The target is the response regulatory domain of hybrid signal transduction histidine kinase M from Dictyostelium discoideum.

Target sequence: NILLVEDNLVNAKIAMTVLRKHNFRVELSKNGQLAMERIKQSHSSFDLILMDIHMPVMDGITCSKLTRKFETEHGLKHLPIIALTADATTGHKNLCLEAGCNEFMSKPLDYALLISLLKKLV

Starting antibody Fv, numbered sequentially along each chain: VH: EVQLVESGGGLVQPGGSLRLSCAASGFTLSDRYMTWVRQAPGKGLEWVSVIDFDDVTNYADSVKGRFTISRHNSKNTLFLQMNSLRAEDTAVYYCARADGSGIFDVWGQGTTVTVSS VL: DIQMTQSPSSLSASVGDRVTITCRASQSIKIFLNWYQQKPGKAPKLLIFASSNLETGAPSRFSGSGSGTDFTLTISSLQPEDFATYYCQQGYDPQPYTFGQGTKLEIK

A model of the two together, with the target as the first chain:
Amino acid sequence: NILLVEDNLVNAKIAMTVLRKHNFRVELSKNGQLAMERIKQSHSSFDLILMDIHMPVMDGITCSKLTRKFETEHGLKHLPIIALTADATTGHKNLCLEAGCNEFMSKPLDYALLISLLKKLV
Amino acid sequence: EVQLVESGGGLVQPGGSLRLSCAASGFTLSDRYMTWVRQAPGKGLEWVSVIDFDDVTNYADSVKGRFTISRHNSKNTLFLQMNSLRAEDTAVYYCARADGSGIFDVWGQGTTVTVSS
Amino acid sequence: DIQMTQSPSSLSASVGDRVTITCRASQSIKIFLNWYQQKPGKAPKLLIFASSNLETGAPSRFSGSGSGTDFTLTISSLQPEDFATYYCQQGYDPQPYTFGQGTKLEIK
Repeated sequence: NILLVEDNLVNAKIAMTVLRKHNFRVELSKNGQLAMERIKQSHSSFDLILMDIHMPVMDGITCSKLTRKFETEHGLKHLPIIALTADATTGHKNLCLEAGCNEFMSKPLDYALLISLLKKLV
Repeated sequence: EVQLVESGGGLVQPGGSLRLSCAASGFTLSDRYMTWVRQAPGKGLEWVSVIDFDDVTNYADSVKGRFTISRHNSKNTLFLQMNSLRAEDTAVYYCARADGSGIFDVWGQGTTVTVSS
Repeated sequence: DIQMTQSPSSLSASVGDRVTITCRASQSIKIFLNWYQQKPGKAPKLLIFASSNLETGAPSRFSGSGSGTDFTLTISSLQPEDFATYYCQQGYDPQPYTFGQGTKLEIK
């Protein structure tokens, strides 16, 4: 069961369609704030988070930090977080790692590579 | 240069108390998760406690109720108050800088606590 | 608690050897596995995080692999400064985080 955090509805629909074809259950949150609400409600129901970094309201860096904070404070097992980003610079990757992201996928997404990575991380 | 330096270790009798300090330099301690990890003589590593950047704390079951992790942000210093000490608490105590996913990236040199009658 | 079991507990090797150390978790920890090097009288030093990511400043001869329950640390060509004790640690369950019992690597 995957939490997809993505504000672009066209990108979200494409991703959900591909992931569901490969037998993943996928739930969408349209921004980081909605994602945090869902994580606080039902952390144990998810196996992994796909986190778009650049979003309005609450960006993916902030959402990742708050997820890790929530997990640590409540003694919860950590969910793998894959950062989805167009920015592959070393400095940006370090910001994501410091926020608690575990892996990266550059945009535009290579869905074959994504499926392979998901099977490794779950 | 990022550095952690522990102090406050020593010899103490069972039931006694000690307060360990960990001075941080090269980074702002209040921006990070901070943790204590201990190593009994000739043994492996054991996680003790963590404090997050909002001062929320967690403890290993073996020390809950006896140990308190805290920090003084203006002094950039982490503390571990150890009460009701037992022989099995004898160890080198390390402070370490952590992230939210349990990676301990910077360690101090350790301070030795010996609990013996 | 998630138990971490390392193999072997000790080994002897020569400079230039390829060395492999394994770590097994009692349940899946996904990719949340870190490796540390500890020299006698010194604090542990992070080498590998999240199974396969080399820490900044760590020598490129160190590599990690694995997911789920089985993980491997590999040193491709052993150097004199690599003789130390190596610990794996799971970061998946924070209550508590747990370490393997260590693997002591000695000069042959």

Every structure and outcome described here was predicted by computer, and none was measured in a laboratory.

## Variant 1: VH D52N + VH S101D

With VH D52N + VH S101D, predicted affinity was much lower than for the starting design, which served as the first baseline. VH D52, in CDR-H2, had formed a salt bridge with target K69 while lying near the like-charged E73. VH S101, in CDR-H3, had only grazed target R68, H78 and N102. The pair removed one negative charge and introduced another elsewhere. No reliable pose emerged, and the loss could not be assigned to either substitution.

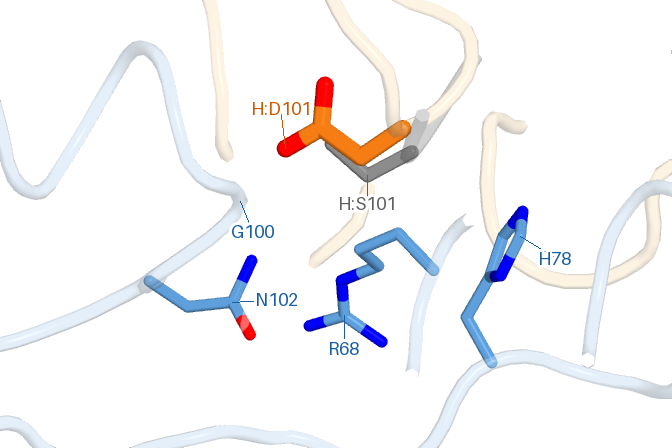
VH S101D overlaid on the baseline pose near target R68, H78, G100 and N102, with the old side chain gray, the new one orange and target residues blue. The close-ups each come from a single predicted structure, whose polar contacts are dashed; the description keeps to bonds found in a majority of the models.

## Variant 2: VH F53N + VH G100Y

VH F53N + VH G100Y also gave much lower predicted affinity. In CDR-H2, VH F53 had packed against target K69, while the backbone of VH G100 in CDR-H3 had hydrogen-bonded to target T72 and H78. Asparagine offers less nonpolar surface than phenylalanine, and tyrosine adds bulk where the loop approached the target closely. Either might have hurt, but the modelled complex was too uncertain to tell.

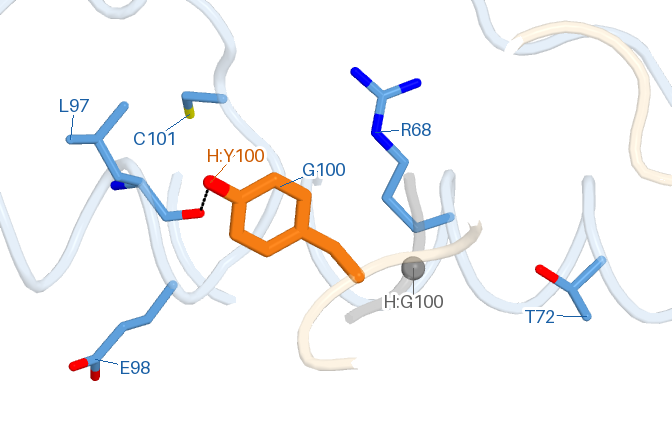
VH G100Y with target R68, T72, L97, E98, G100 and C101.

## Variant 3: VH D54E

Predicted affinity fell far below the baseline with VH D54E. The CDR-H2 aspartate had packed against target K69 and formed a salt bridge with it, close to the negative E73. Glutamate keeps the charge but reaches one methylene further, which may have been awkward in these surroundings. Without a trustworthy pose, that remained a guess.

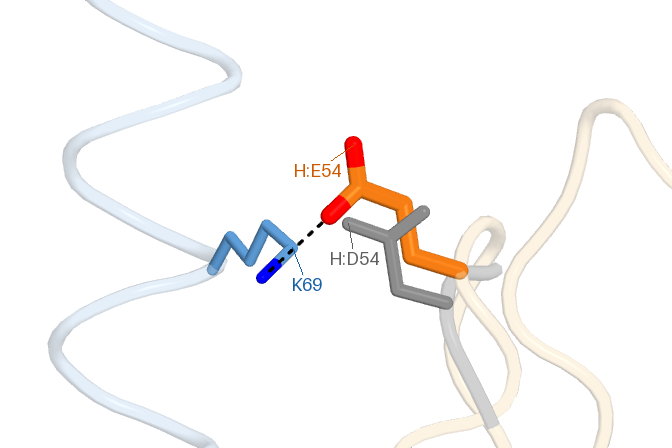
VH D54E beside target K69.

## Variant 4: VL K30R + VL S52R

The pair VL K30R + VL S52R lowered predicted affinity. VL K30, in CDR-L1, had hydrogen-bonded to the backbone of target D47 and rested on P80. VL S52, in CDR-L2, had just brushed target K120. A broader arginine tip might have disturbed the first site, or a new positive charge might have repelled the lysine at the second. The variant could not be placed confidently on the target.

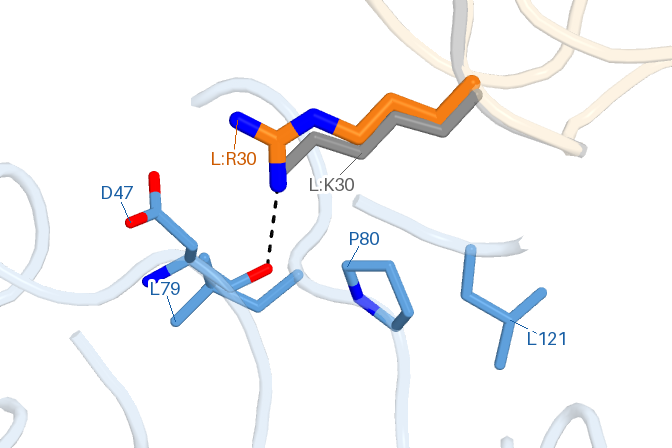
VL K30R with target D47, L79, P80 and L121.

## Variant 5: VH F53Y + VL Y92L

Combining VH F53Y + VL Y92L left predicted affinity much lower. The first substitution added a hydroxyl to the ring that had lain against target K69. The second removed a CDR-L3 ring that had packed on target K77 and H78, at a position whose backbone also hydrogen-bonded to that of H78. Leucine may be a poor replacement for a flat aromatic face, although no dependable pose was available to separate the two effects.

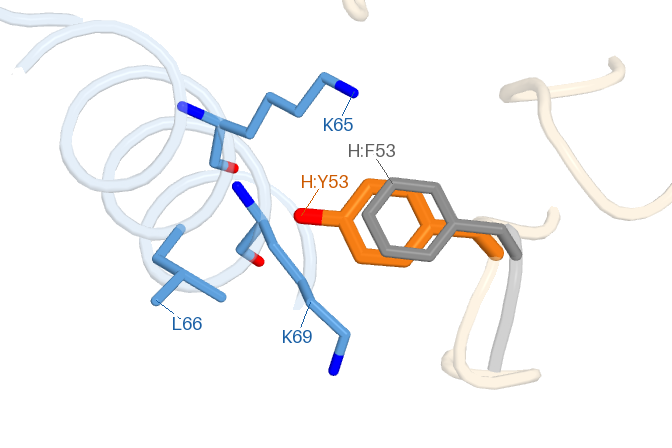
VH F53Y overlaid on the baseline pose near target K65, L66 and K69.

## Variant 6: VH S101Q + VL Y97T

For VH S101Q + VL Y97T, predicted affinity was again much lower. VL Y97, in CDR-L3, had hydrogen-bonded to target H78, and threonine is probably too short to do the same. Glutamine also needs more room than VH S101, which had lightly touched the same histidine. Both changes thus bordered target H78, but the uncertain pose left their individual roles open.

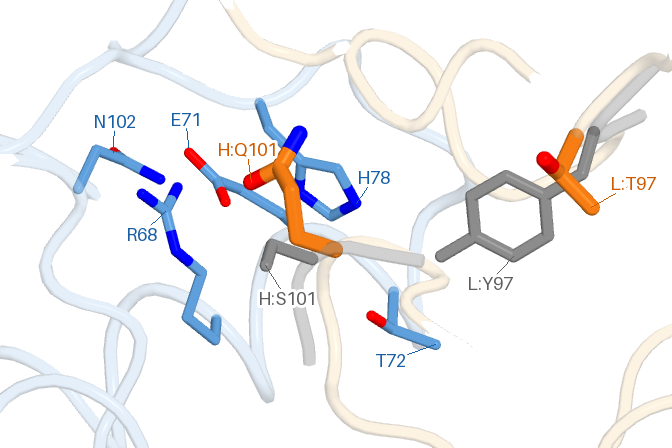
VH S101Q + VL Y97T overlaid on the baseline pose near target R68, E71, T72, H78 and N102.

## Variant 7: VH D99T

On its own, VH D99T made predicted affinity much lower. This CDR-H3 aspartate had made only marginal contact with target L97, and the variant had no convincing pose. So faint a contact did not explain so large a loss.

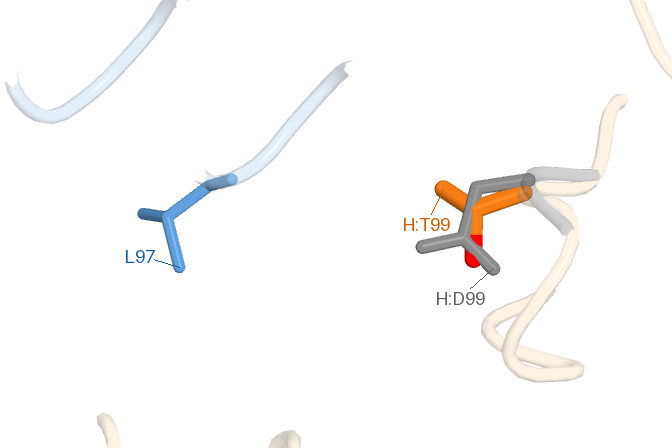
VH D99T overlaid on the baseline pose beside target L97.

## Variant 8: VH Y33V

Predicted affinity was higher with VH Y33V. The CDR-H1 tyrosine had hydrogen-bonded to the backbone of target K69 and packed on T72, whereas valine made no consistent target contact.

The gains appeared at other positions. VH R32 now packed against target E98 and formed a salt bridge with it, and VH D52 gained a hydrogen bond to target T72. Neither VH D52 nor VH D54 remained close to the like-charged target E73, although VL I31 lost its packing on target N102. Removing the large ring apparently let the antibody settle into a better electrostatic match, so a residue with good contacts of its own may still hold its neighbors back. This variant became the baseline.

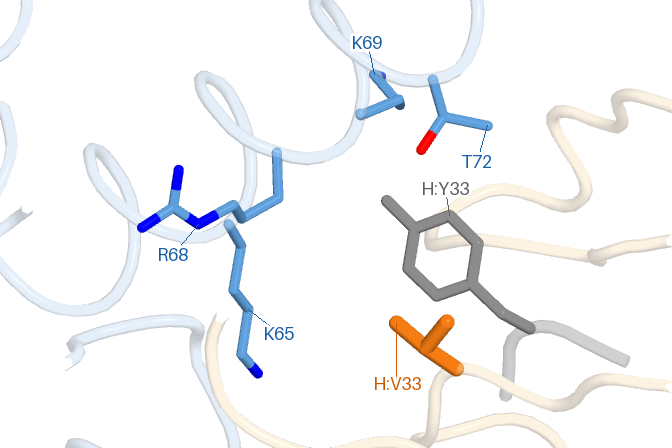
VH Y33V with target K65, R68, K69 and T72.

## Variant 9: VH D52A + VH D54E

Adding VH D52A + VH D54E to the new baseline raised predicted affinity. VH A52 gave up the hydrogen bond to target T72 but still packed against it. VH E54 kept both the packing and the salt bridge with target K69, while VH F53 lost its contact with that lysine.

VH D54E had been very costly in variant 3, where VH Y33 and VH D52 were still present. Glutamate may have been easier to accommodate after the interface shifted, or once the nearby negative charge was gone. Neither substitution was tested alone on this baseline, so the gain belonged to the pair, and both were carried forward.

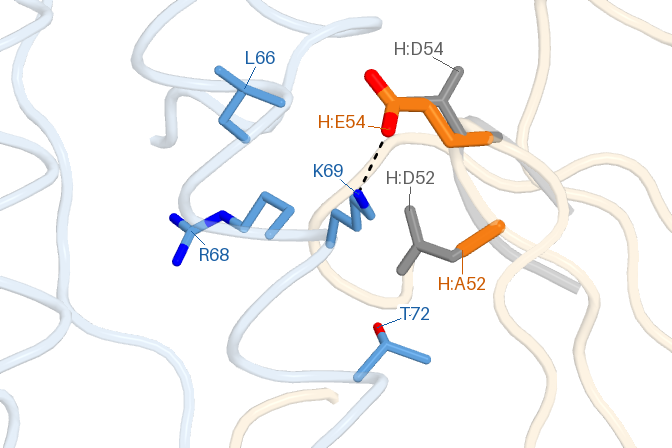
VH D52A + VH D54E with target L66, R68, K69 and T72.

## Variant 10: VH D99T

This time, VH D99T gave higher predicted affinity. In the baseline, VH D99 now packed against both target L97 and E98. Threonine preserved these contacts, although VH S101 lost a hydrogen bond to target N102.

A neutral, partly nonpolar side chain plausibly suited a leucine and a glutamate better than aspartate did. In variant 7 the position had not been in contact with target E98, which may be why removing the charge brought no benefit then. The baseline now included VH D99T.

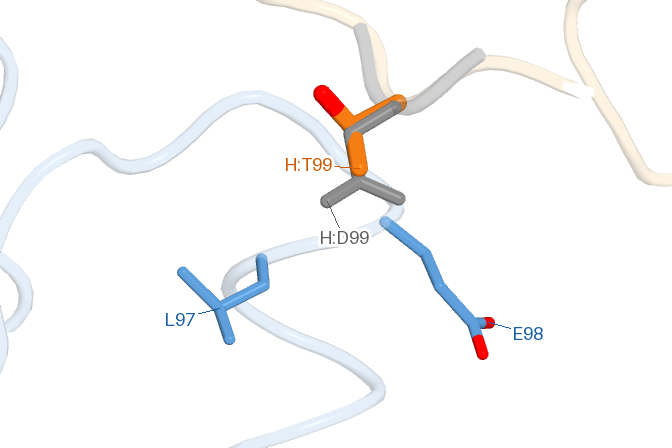
VH D99T against target L97 and E98.

## Variant 11: VH R32Y

VH R32Y resulted in lower predicted affinity. In CDR-H1, tyrosine still packed on target E98, but it made a hydrogen bond where arginine had made a salt bridge. VH F53 also lost its packing on target R68. The glutamate seemed to prefer a positively charged partner to a neutral donor, and the baseline kept arginine.

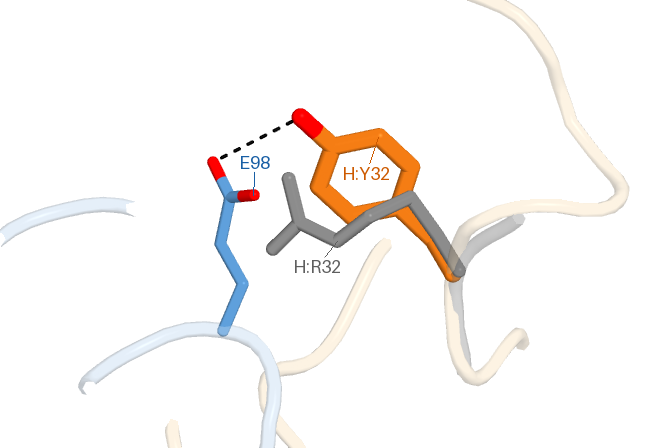
VH R32Y beside target E98.

## Variant 12: VH D31S + VH R32Y

With VH D31S + VH R32Y, predicted affinity was much lower than the baseline's. VH Y32 again traded the salt bridge to target E98 for a hydrogen bond while keeping its packing. The larger drop than in variant 11 suggested an added cost from VH D31S. The contacts offered no reason, since neither aspartate nor serine touched the target consistently.

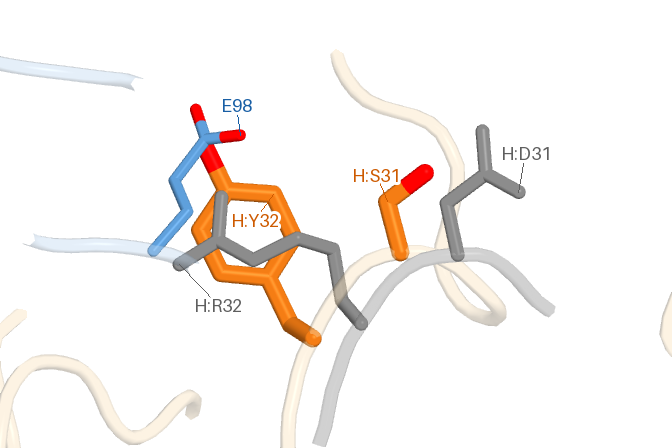
VH D31S + VH R32Y with target E98.

## Variant 13: VL Q95T

Predicted affinity was essentially unchanged by VL Q95T. The CDR-L3 glutamine had only skimmed target G75, and threonine packed against it. Glycine has no side chain to bury, so the closer contact probably added little. The substitution was not kept.

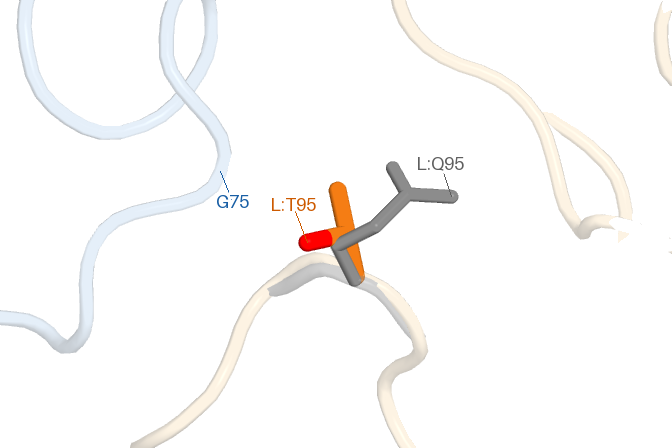
VL Q95T beside target G75.

## Variant 14: VH F53N

Alone, VH F53N led to much lower predicted affinity. In this baseline the phenylalanine packed against target K65, R68 and A99, and with asparagine no reliable pose was found. The ring probably covered the alanine and the nonpolar stems of the two basic residues, which a small amide would do poorly. This agreed with variant 2, but here the substitution was isolated.

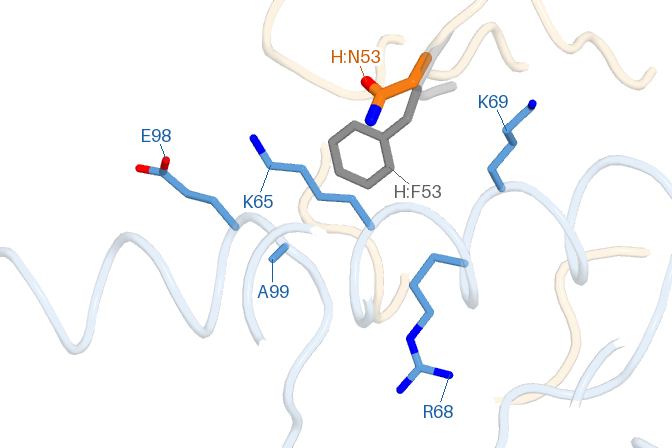
VH F53N overlaid on the baseline pose near target K65, R68, K69, E98 and A99.

## The final design

The best design was variant 10, carrying VH Y33V + VH D52A + VH D54E + VH D99T with VL unchanged. Its predicted affinity was much higher than that of the starting design, and its interface was modelled with confidence.

Final sequences: VH: EVQLVESGGGLVQPGGSLRLSCAASGFTLSDRVMTWVRQAPGKGLEWVSVIAFEDVTNYADSVKGRFTISRHNSKNTLFLQMNSLRAEDTAVYYCARATGSGIFDVWGQGTTVTVSS VL: DIQMTQSPSSLSASVGDRVTITCRASQSIKIFLNWYQQKPGKAPKLLIFASSNLETGAPSRFSGSGSGTDFTLTISSLQPEDFATYYCQQGYDPQPYTFGQGTKLEIK

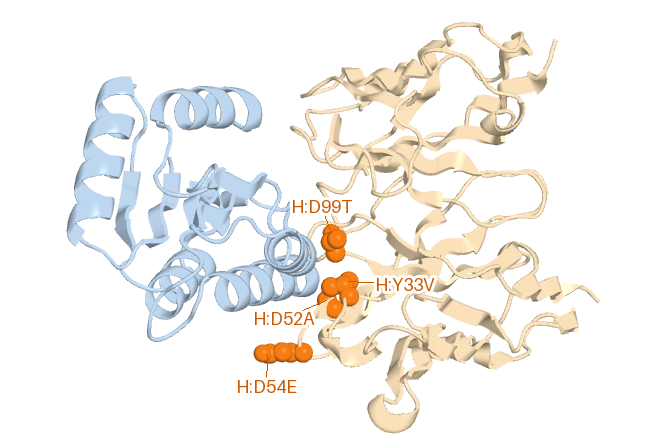
The whole final complex, with the target pale blue, the binder pale orange and the side chains that differ from the start as orange spheres.

Along the target helix bearing K65, R68, K69 and T72, the predictions favored phenylalanine at VH 53, small side chains at VH 33 and VH 52, and an acid at VH 54 to pair with target K69. At target L97 and E98, they favored a positive arginine at VH 32 and a neutral threonine at VH 99. The glutamate at VH 54 and this threonine succeeded only on baselines that already carried VH Y33V.

Around the target loop from L76 to P80, the modelled interface rested on the aromatic VL F32, VL Y92 and VL Y97, with VL K30 against target P80. The backbone of VH G100 hydrogen-bonded to that of target E98. Those of these positions that were tested were changed only in paired substitutions, so the case for keeping them was less direct.

Overall, the predictions favored a binder that pairs opposite charges with target K69 and E98, keeps acids from crowding target E73 and E98, and retains aromatic packing on target H78. They argued against a bulky ring at VH 33, a small polar residue at VH 53 and the loss of the positive charge at VH 32.